# Substitutions in a nanobody against carboxymuconolactone decarboxylase

The target was carboxymuconolactone decarboxylase: MELSMDKGNKFVEETQSPESAAAWKKQLDEFAPGSSDWVVGAVFGGTYQREGLELRDRQMLNMAALAAMGGVEPQLTGHIKTAVDVAGMSKEEVAECFVHLMPYIGVPKTLAAMRCMKAALEG

The starting nanobody, numbered sequentially and not by an antibody scheme, was: QLQLVESGGGLVQAGGSMRLSCAASGTVPIHTMGWHRQAPGKQRELVAKISGNGTRYDDSVKGRFTISRDNTKNTVYLQMNSLKVEDTAVYYCAALSFGRGIKEYWGQGTQVTVSS

Backbone model:
């Protein structure tokens, strides 16, 4: 698997606002300088650049993992925004993703995901 | 596979208006569409782009050019008003797809000539 800072930087530039990108990069780099480069290169320039899945598929997987993990509401909120704004999912489809997850993550984590959806989409 | 077809270029007097169109055809999801231009002897430069993040314009065209997109036809438009001789260039339609990695697609270009 190729890890590309160039492709990662391009992906971030095209899918996120400058303010949004700067915020999570600062959060990582403030206490661990250079750690945002791993996200850019390994995630956006790595796994996202593989041809096996569509962007929409990746966003659904990410939302499922983050909802199941819990305690990562800022990250889940951001991925919901990306699913709607960039990957072309409707608000209704995102809600269906979380309903589908309920048997696996339980009602409390489903409700937490719905709160993140409200924050991401109602604003 | 994605094809981009530009139309609408030609000759126009300074101060005039012109509208460029670019229709995309193919099965590849399109996330960003935009326009670039290349004047003789210069490098290709971004003019405007539109995505889920909104629109972005080069400073030289702000207030004069408007980009818009008809998602039902996968078509992007560039409305160019108050044209200047400096706007003379070949205008290229561009599309970005993030479906299965980043892929760039370019049209063949359409000439815009602004006469004084």
């Amino acid at each position: 698997m190729e890890l590309s800072m160039d492709k990662g930087n391009k992906f971030v530039e095209e899918t996120q606002s400058p303010e949004s990108a700067a915020a999570w990069k600062k959060q990582l780099d403030e206490f661990a300088p250079g750690s945002s480069d791993w996200v850019v290169g390994a995630v956006f320039g790595g796994t996202y650049q593989r041809e096996g899945l569509e962007l929409r598929d990746r966003q659904m997987l990410n939302m499922a993992a983050l909802a199941a993990m819990g305690g990562v509401e800022p990250q889940l909120t951001g991925h919901i925004k990306t699913a709607v704004d960039v990957a072309g999912m409707s608000k209704e489809e995102v809600a269906e993703c979380f309903v589908h997850l309920m048997p696996y993550i339980g009602v409390p984590k489903t409700l937490a995901a719905m709160r993140c959806m409200k924050a991401a989409l109602e604003g | 596979q994605l094809q981009l077809v530009e139309s609408g270029g030609g000759l126009v007097q300074a101060g005039g208006s012109m509208r460029l169109s670019c229709a995309a055809s193919g099965t590849v999801p399109i996330h960003t569409m935009g326009w670039h231009r290349q004047a003789p002897g210069k490098q290709r430069e971004l003019v405007a782009k539109i995505s889920g993040n909104g629109t972005r314009y080069d400073d030289s065209v702000k207030g004069r050019f408007t980009i818009s997109r008809d998602n039902t036809k996968n078509t992007v438009y560039l409305q160019m008003n108050s044209l200047k001789v400096e706007d003379t260039a070949v205008y290229y339609c561009a599309a970005l797809s993030f479906g299965r990695g980043i892929k760039e697609y370019w049209g063949q270009g359409t000439q815009v000539t602004v006469s004084s």

Every structure and binding effect described here was predicted by computation, not measured.

## H31I and L96R

Against the target, H31I in CDR1 and L96R in CDR3 made for an essentially unchanged binder in the predictions. Neither this variant nor the starting design could be placed reliably on the target, so contacts offered no explanation. The starting design remained the reference, the best design so far and the parent of the next variant.

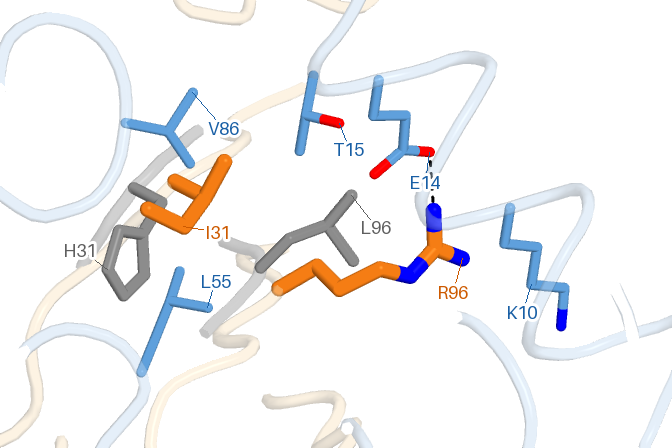
Binder substitutions H31I and L96R with target K10, E14, T15, L55 and V86, with old side chains in gray, new ones in orange and target residues in blue. Throughout, dashed lines are the polar contacts of just the one model drawn; a bond that most other predictions lack is treated as absent in the text.

## T32V and N53L

With T32V in CDR1 and N53L in CDR2, the nanobody was predicted to be a better binder than the reference. It now took up a defined position, with V32 against target E14 and binder L53 against target T15, Q16 and V86.

Both substitutions replaced a polar side chain with a nonpolar one of similar size. This plausibly suited target V86 and the carbon-rich parts of the polar residues, although the credit could not be divided between the two changes. The variant became the reference.

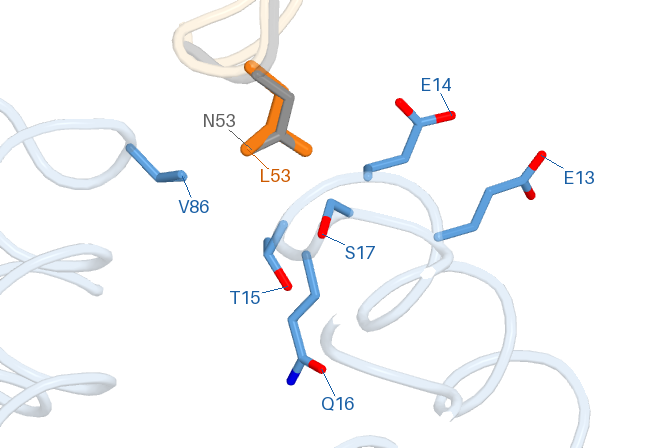
Binder substitution N53L with target E13, E14, T15, Q16, S17 and V86.

## H31I

The binder with H31I alone was a weaker predicted hit than the reference. H31 had rested against target L55 and V86, whereas with isoleucine the model no longer settled on a binding arrangement. Aliphatic neighbors might seem to invite isoleucine, but the flat histidine ring may have fitted where a branched chain could not. The earlier variant containing H31I had no defined interface to lose, which may have hidden the cost. H31 was kept.

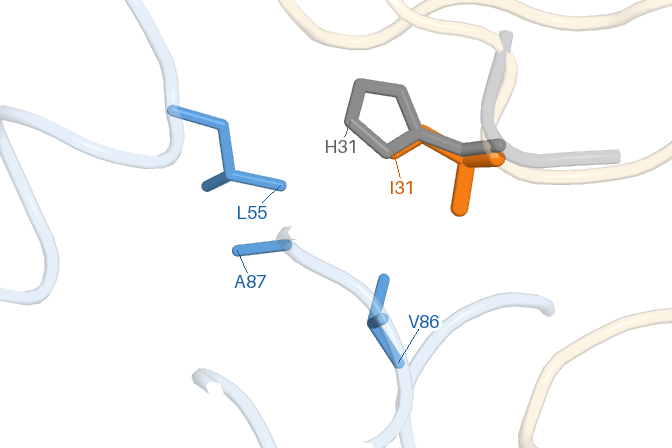
Binder substitution H31I with target L55, V86 and A87.

## L53D and E104G

Predicted affinity for the target after L53D and E104G was greatly reduced. Binder L53 had lain against target T15, Q16 and V86, while E104 in CDR3 had only grazed target K10. The variant's placement was uncertain. Burying a charged aspartate where leucine had been was a likely penalty, but glycine could also have loosened CDR3. Neither substitution was carried forward.

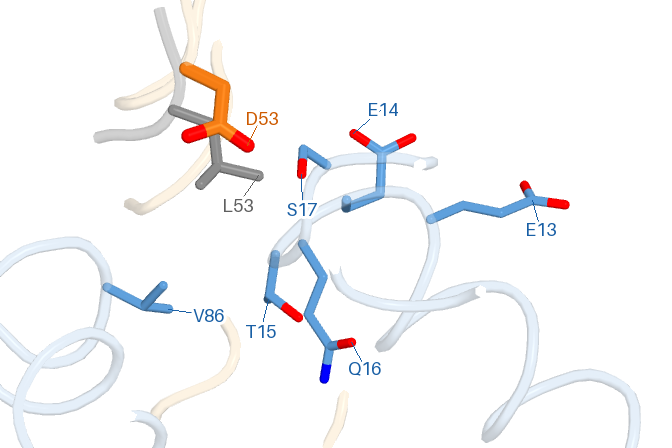
Binder substitution L53D with target E13, E14, T15, Q16, S17 and V86.

## F98W

F98W in CDR3 was worth a look, because it severely impaired modelled binding. F98 had sat against F11, E14 and T15 on a target helix, and with tryptophan no dependable complex emerged. Since the side chain remained aromatic, the likeliest inference was that the larger indole ring exceeded the available space. The reference stood.

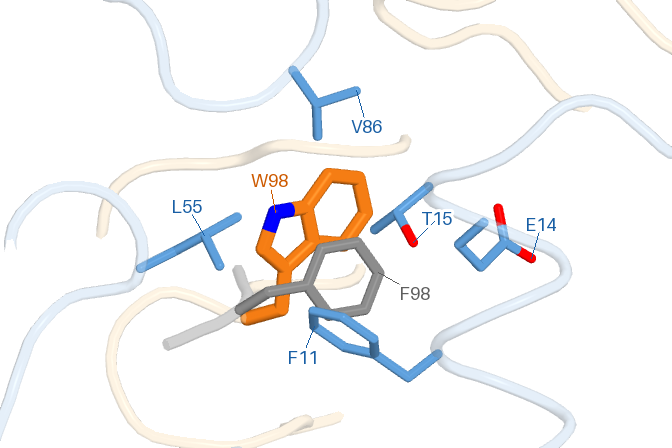
Binder substitution F98W with target F11, E14, T15, L55 and V86.

## I102L

The substitution I102L was made in CDR3, and the computed outcome for binding was no appreciable change. I102 had contacted target K7, K10 and Q49, with a hydrogen bond from its backbone to Q49. Leucine kept that bond and the K10 contact but gave up the other packing. Elsewhere, binder K49 gained a salt bridge to target E13.

A backbone bond can survive a change of side chain, which may explain the tolerance. With no net gain, I102 stayed.

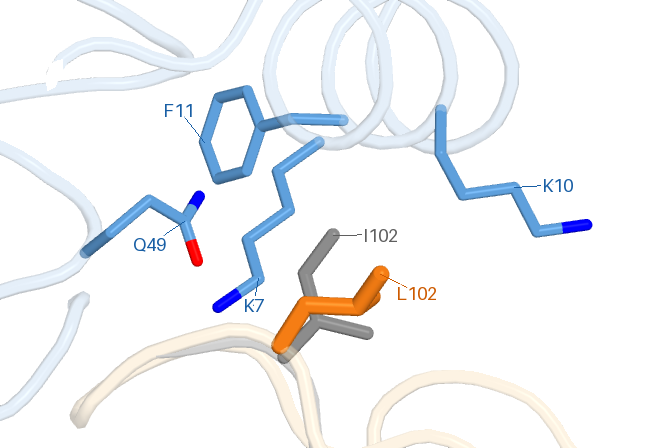
Binder substitution I102L with target K7, K10, F11 and Q49.

## G99L

G99L in CDR3 made for a far worse predicted binder against the target. The backbone of G99 had formed a hydrogen bond to target R58, and the leucine variant lacked a credible docking position. A bulky nonpolar group may have crowded this polar contact while offering no hydrogen bond of its own. The variant was set aside.

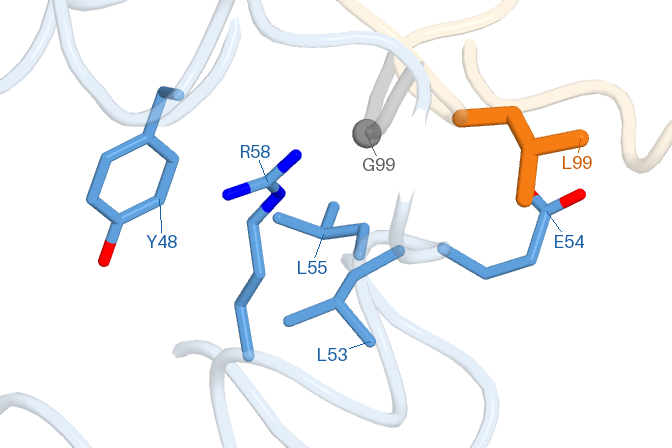
Binder substitution G99L, laid onto the earlier design's pose, with target Y48, L53, E54, L55 and R58.

## R100L

With R100L in CDR3, the nanobody was expected to be a much poorer binder than the reference. R100 had engaged a target loop, forming hydrogen bonds to the backbone of E51 and G52, lying along target E51, L53 and E54, and making a salt bridge with E54.

Leucine could supply neither the charge nor the side-chain hydrogen bonds, which probably explained why the complex became ill defined. R100 was retained.

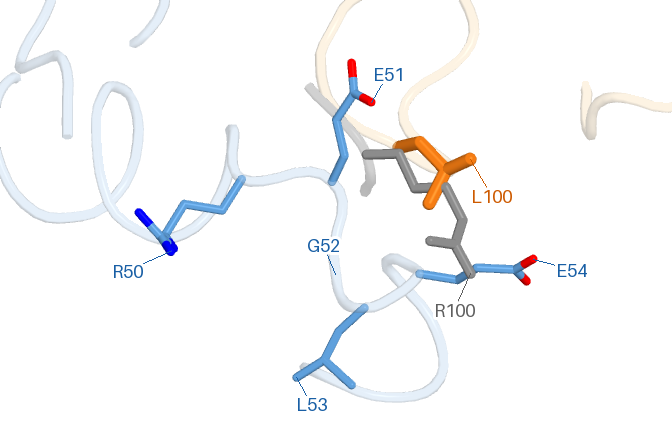
Binder substitution R100L with target R50, E51, G52, L53 and E54.

## G99V

The binder with G99V was computed to be a weaker hit than the reference. Its position on the target was unresolved, so the fate of the backbone bond to target R58 could not be followed. Valine cost less than leucine had, but it likewise brought a purely nonpolar group into apparently polar surroundings. The reference was unchanged.

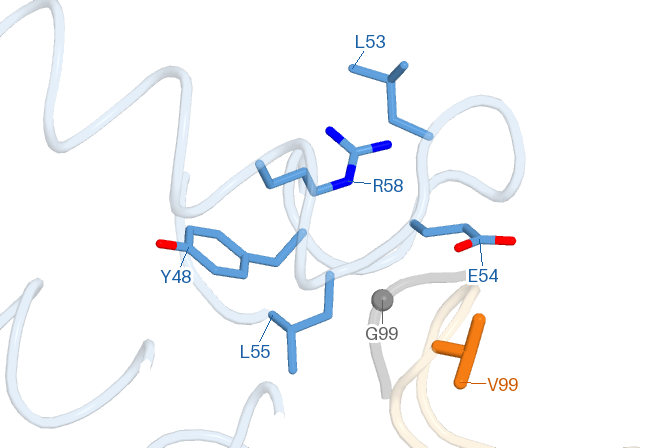
Binder substitution G99V with target Y48, L53, E54, L55 and R58.

## K49R and G99M

After K49R in CDR2 and G99M in CDR3, modelled affinity for the target was reduced. In the reference, K49 had formed a salt bridge with target E14 and G99 had bonded to target R58. The variant gave no trustworthy arrangement.

Arginine preserved the positive charge, and methionine was another hydrophobic residue at position 99, so suspicion fell more naturally on G99M. The pairing left that unproven, and both were dropped.

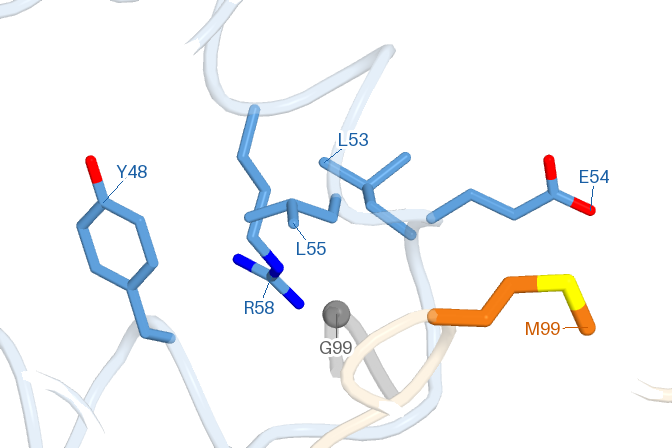
Binder substitution G99M with target Y48, L53, E54, L55 and R58.

## G99N

G99N merited attention, because it improved predicted binding to the target. In place of the glycine's bond to target R58, N99 lay against target E54 and formed hydrogen bonds to the backbone of target L55 through both its own backbone and its side chain. Binder P29 lost its contact with E54.

Asparagine is close to leucine in size, so bulk alone could hardly account for the earlier results here. The site appeared to accept a side chain that could satisfy the target's exposed backbone. This variant became the reference.

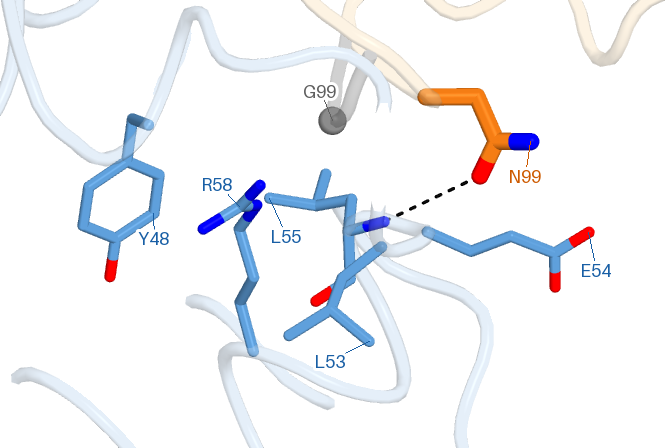
Binder substitution G99N with target Y48, L53, E54, L55 and R58.

## F98L

The binder next received F98L, and the outcome for predicted binding was a large improvement. Leucine kept the contacts with target F11 and E14 but no longer reached T15. The contact between binder L53 and target V86, seen in an earlier model, was regained.

The order at position 98 thus ran from leucine through phenylalanine to tryptophan, worsening with size. A smaller hydrophobic residue may have let the neighboring loops seat more closely, though the modest contact changes did not fully explain so large a gain. F98L was carried into the reference.

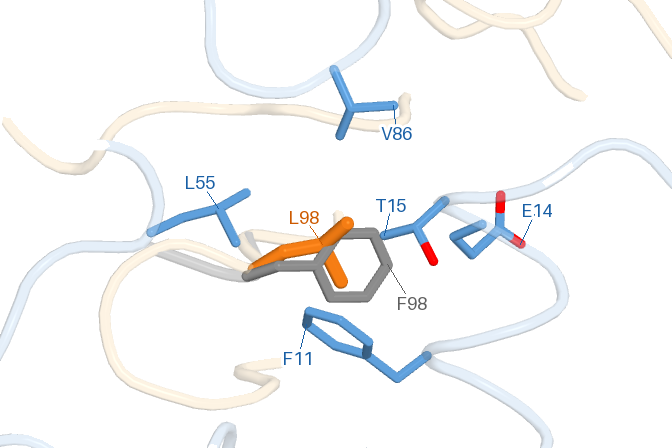
Binder substitution F98L with target F11, E14, T15, L55 and V86.

## K49Y and G52R

Together, K49Y and G52R in CDR2 made for a far worse binder in the predictions. K49 had formed salt bridges with target E13 and E14, whereas tyrosine found no lasting partner. Binder G52 had only brushed target D85, and arginine now leaned on that residue and hydrogen-bonded to its backbone.

Binder K103 gained packing against target E51, but H31 parted from target L55 and binder L53 from target V86. The new contacts apparently did not repay the lost charge pairing and hydrophobic packing. Neither substitution could be blamed alone, and neither was kept.

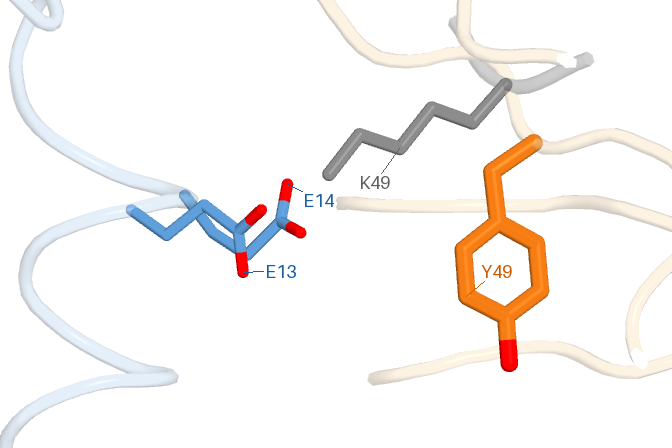
Binder substitution K49Y with target E13 and E14.

## G101Y

With G101Y in CDR3, the nanobody was predicted to be a poorer binder than the reference. G101 had made only glancing contact with target Y48, Q49 and R50, while tyrosine pressed against Q49 and E51.

The costs appeared elsewhere. Binder L96 lost contact with target K10, N99 lost its backbone-to-backbone bond with target L55, and R100 left target L53. Binder K49 also came near the similarly charged target K10. The ring seemed to have gained its contacts by displacing the rest of the interface, and glycine stayed.

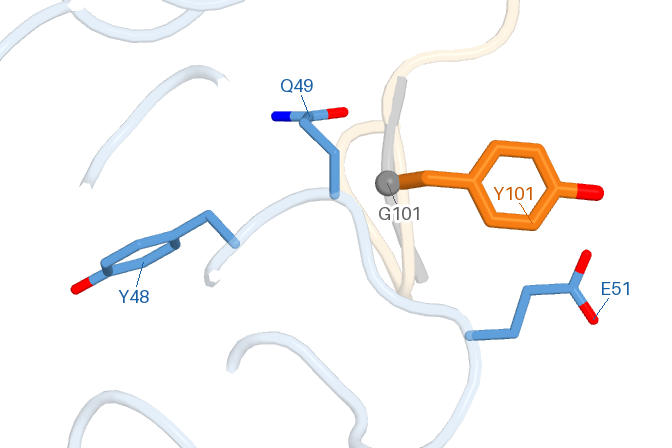
Binder substitution G101Y with target Y48, Q49 and E51.

## G101W

The binder with G101W was a much weaker modelled hit than the reference. Like tyrosine, tryptophan lay against target Q49 and E51, and again binder K49 approached target K10 while R100 lost target L53. In addition, I102 separated from target F11, and the salt bridge from K103 to target E51 disappeared. A heavier penalty for a larger ring supported the inference that position 101 had little room. The reference was retained.

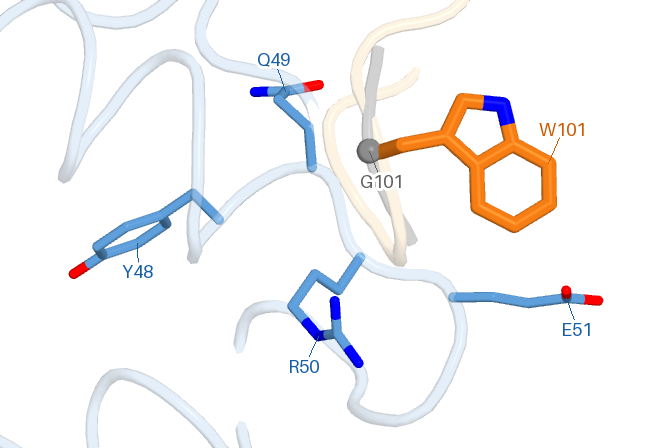
Binder substitution G101W with target Y48, Q49, R50 and E51.

## K49Y and G101A

Computed affinity after K49Y and G101A was sharply reduced. Y49 gave up the salt bridges to target E13 and E14 and merely skimmed target K10, while A101 settled against target Q49. Binder R56 gained a salt bridge to target E14, and R100 a backbone hydrogen bond to target R58. However, N99 lost its backbone-to-backbone bond with target L55, and R100 its contact with target L53.

Those losses echoed G101Y, suggesting that even a methyl group could disturb the loop. Both variants containing K49Y also fared very poorly, so either substitution might have dominated. Both were discarded.

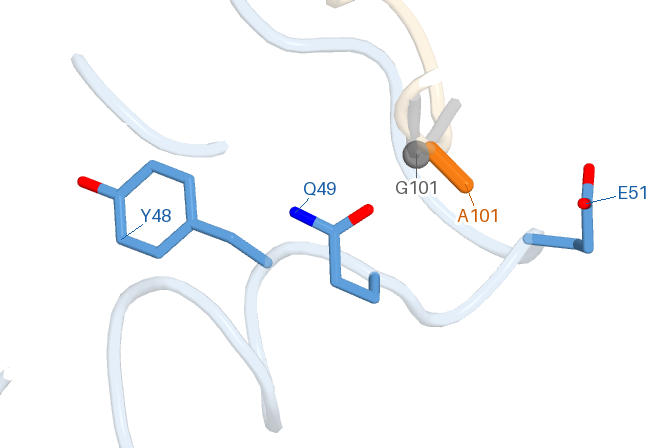
Binder substitution G101A with target Y48, Q49 and E51.

## R56V

R56V in CDR2 was worth noting, because it left predicted binding about where it had been. R56 had formed a salt bridge with target E13, and valine made no persistent contact. The bridge may have been dispensable because binder K49 also paired with E13. The reference kept R56.

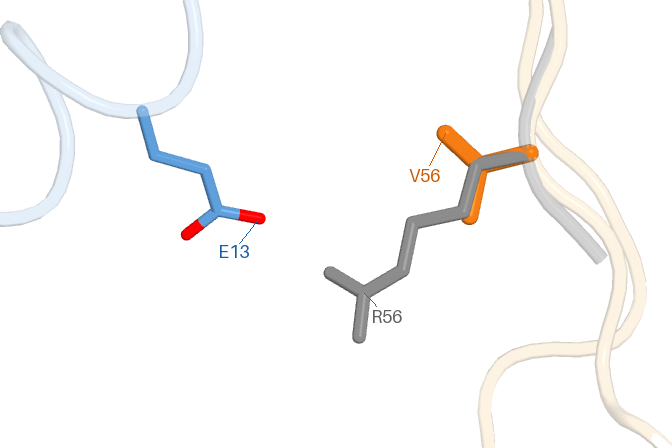
Binder substitution R56V with target E13.

## The final design

The best design of the series carried T32V, N53L, F98L and G99N. It was predicted to bind far better than the starting nanobody, through a confidently modelled interface.

Its sequence was: QLQLVESGGGLVQAGGSMRLSCAASGTVPIHVMGWHRQAPGKQRELVAKISGLGTRYDDSVKGRFTISRDNTKNTVYLQMNSLKVEDTAVYYCAALSLNRGIKEYWGQGTQVTVSS

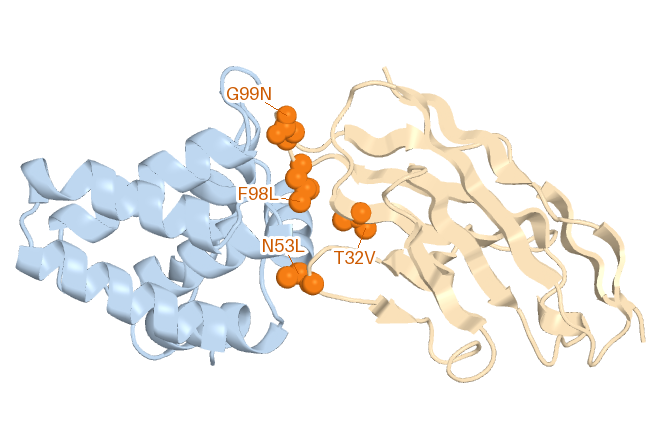
The whole final complex, with the target in pale blue, the binder in pale orange and the side chains that differ from the start as orange spheres.

## What the predictions favored

The predictions favored compact nonpolar side chains against the target surface around F11, E14 and T15. Binder V32, L53 and L98 supplied them, with leucine clearly preferred to an aromatic ring at 98. L96 and I102 extended the packing toward target K10, and position 102 accepted leucine as well. Beside target L55 and V86, histidine at binder position 31 was preferred to isoleucine.

Along target E51 to L55, the preference was for polar partners: asparagine at binder position 99 to bond with the backbone, and arginine at 100 to combine hydrogen bonding with a salt bridge. Glycine was the best residue tried at 101. Complementary charges completed the interface, pairing binder K49 with target E13 and E14, K103 with target E51, and E104 with target K10. None of these was changed in isolation, while the bridge from R56 appeared optional.

The changes to avoid were hydrophobic side chains at binder positions 99 and 100, large rings at 98 and 101 and, on the less certain evidence of paired substitutions, aspartate at 53 and tyrosine at 49. The predictions gave no reward for a new local contact that came at the expense of the packing and hydrogen bonds around it.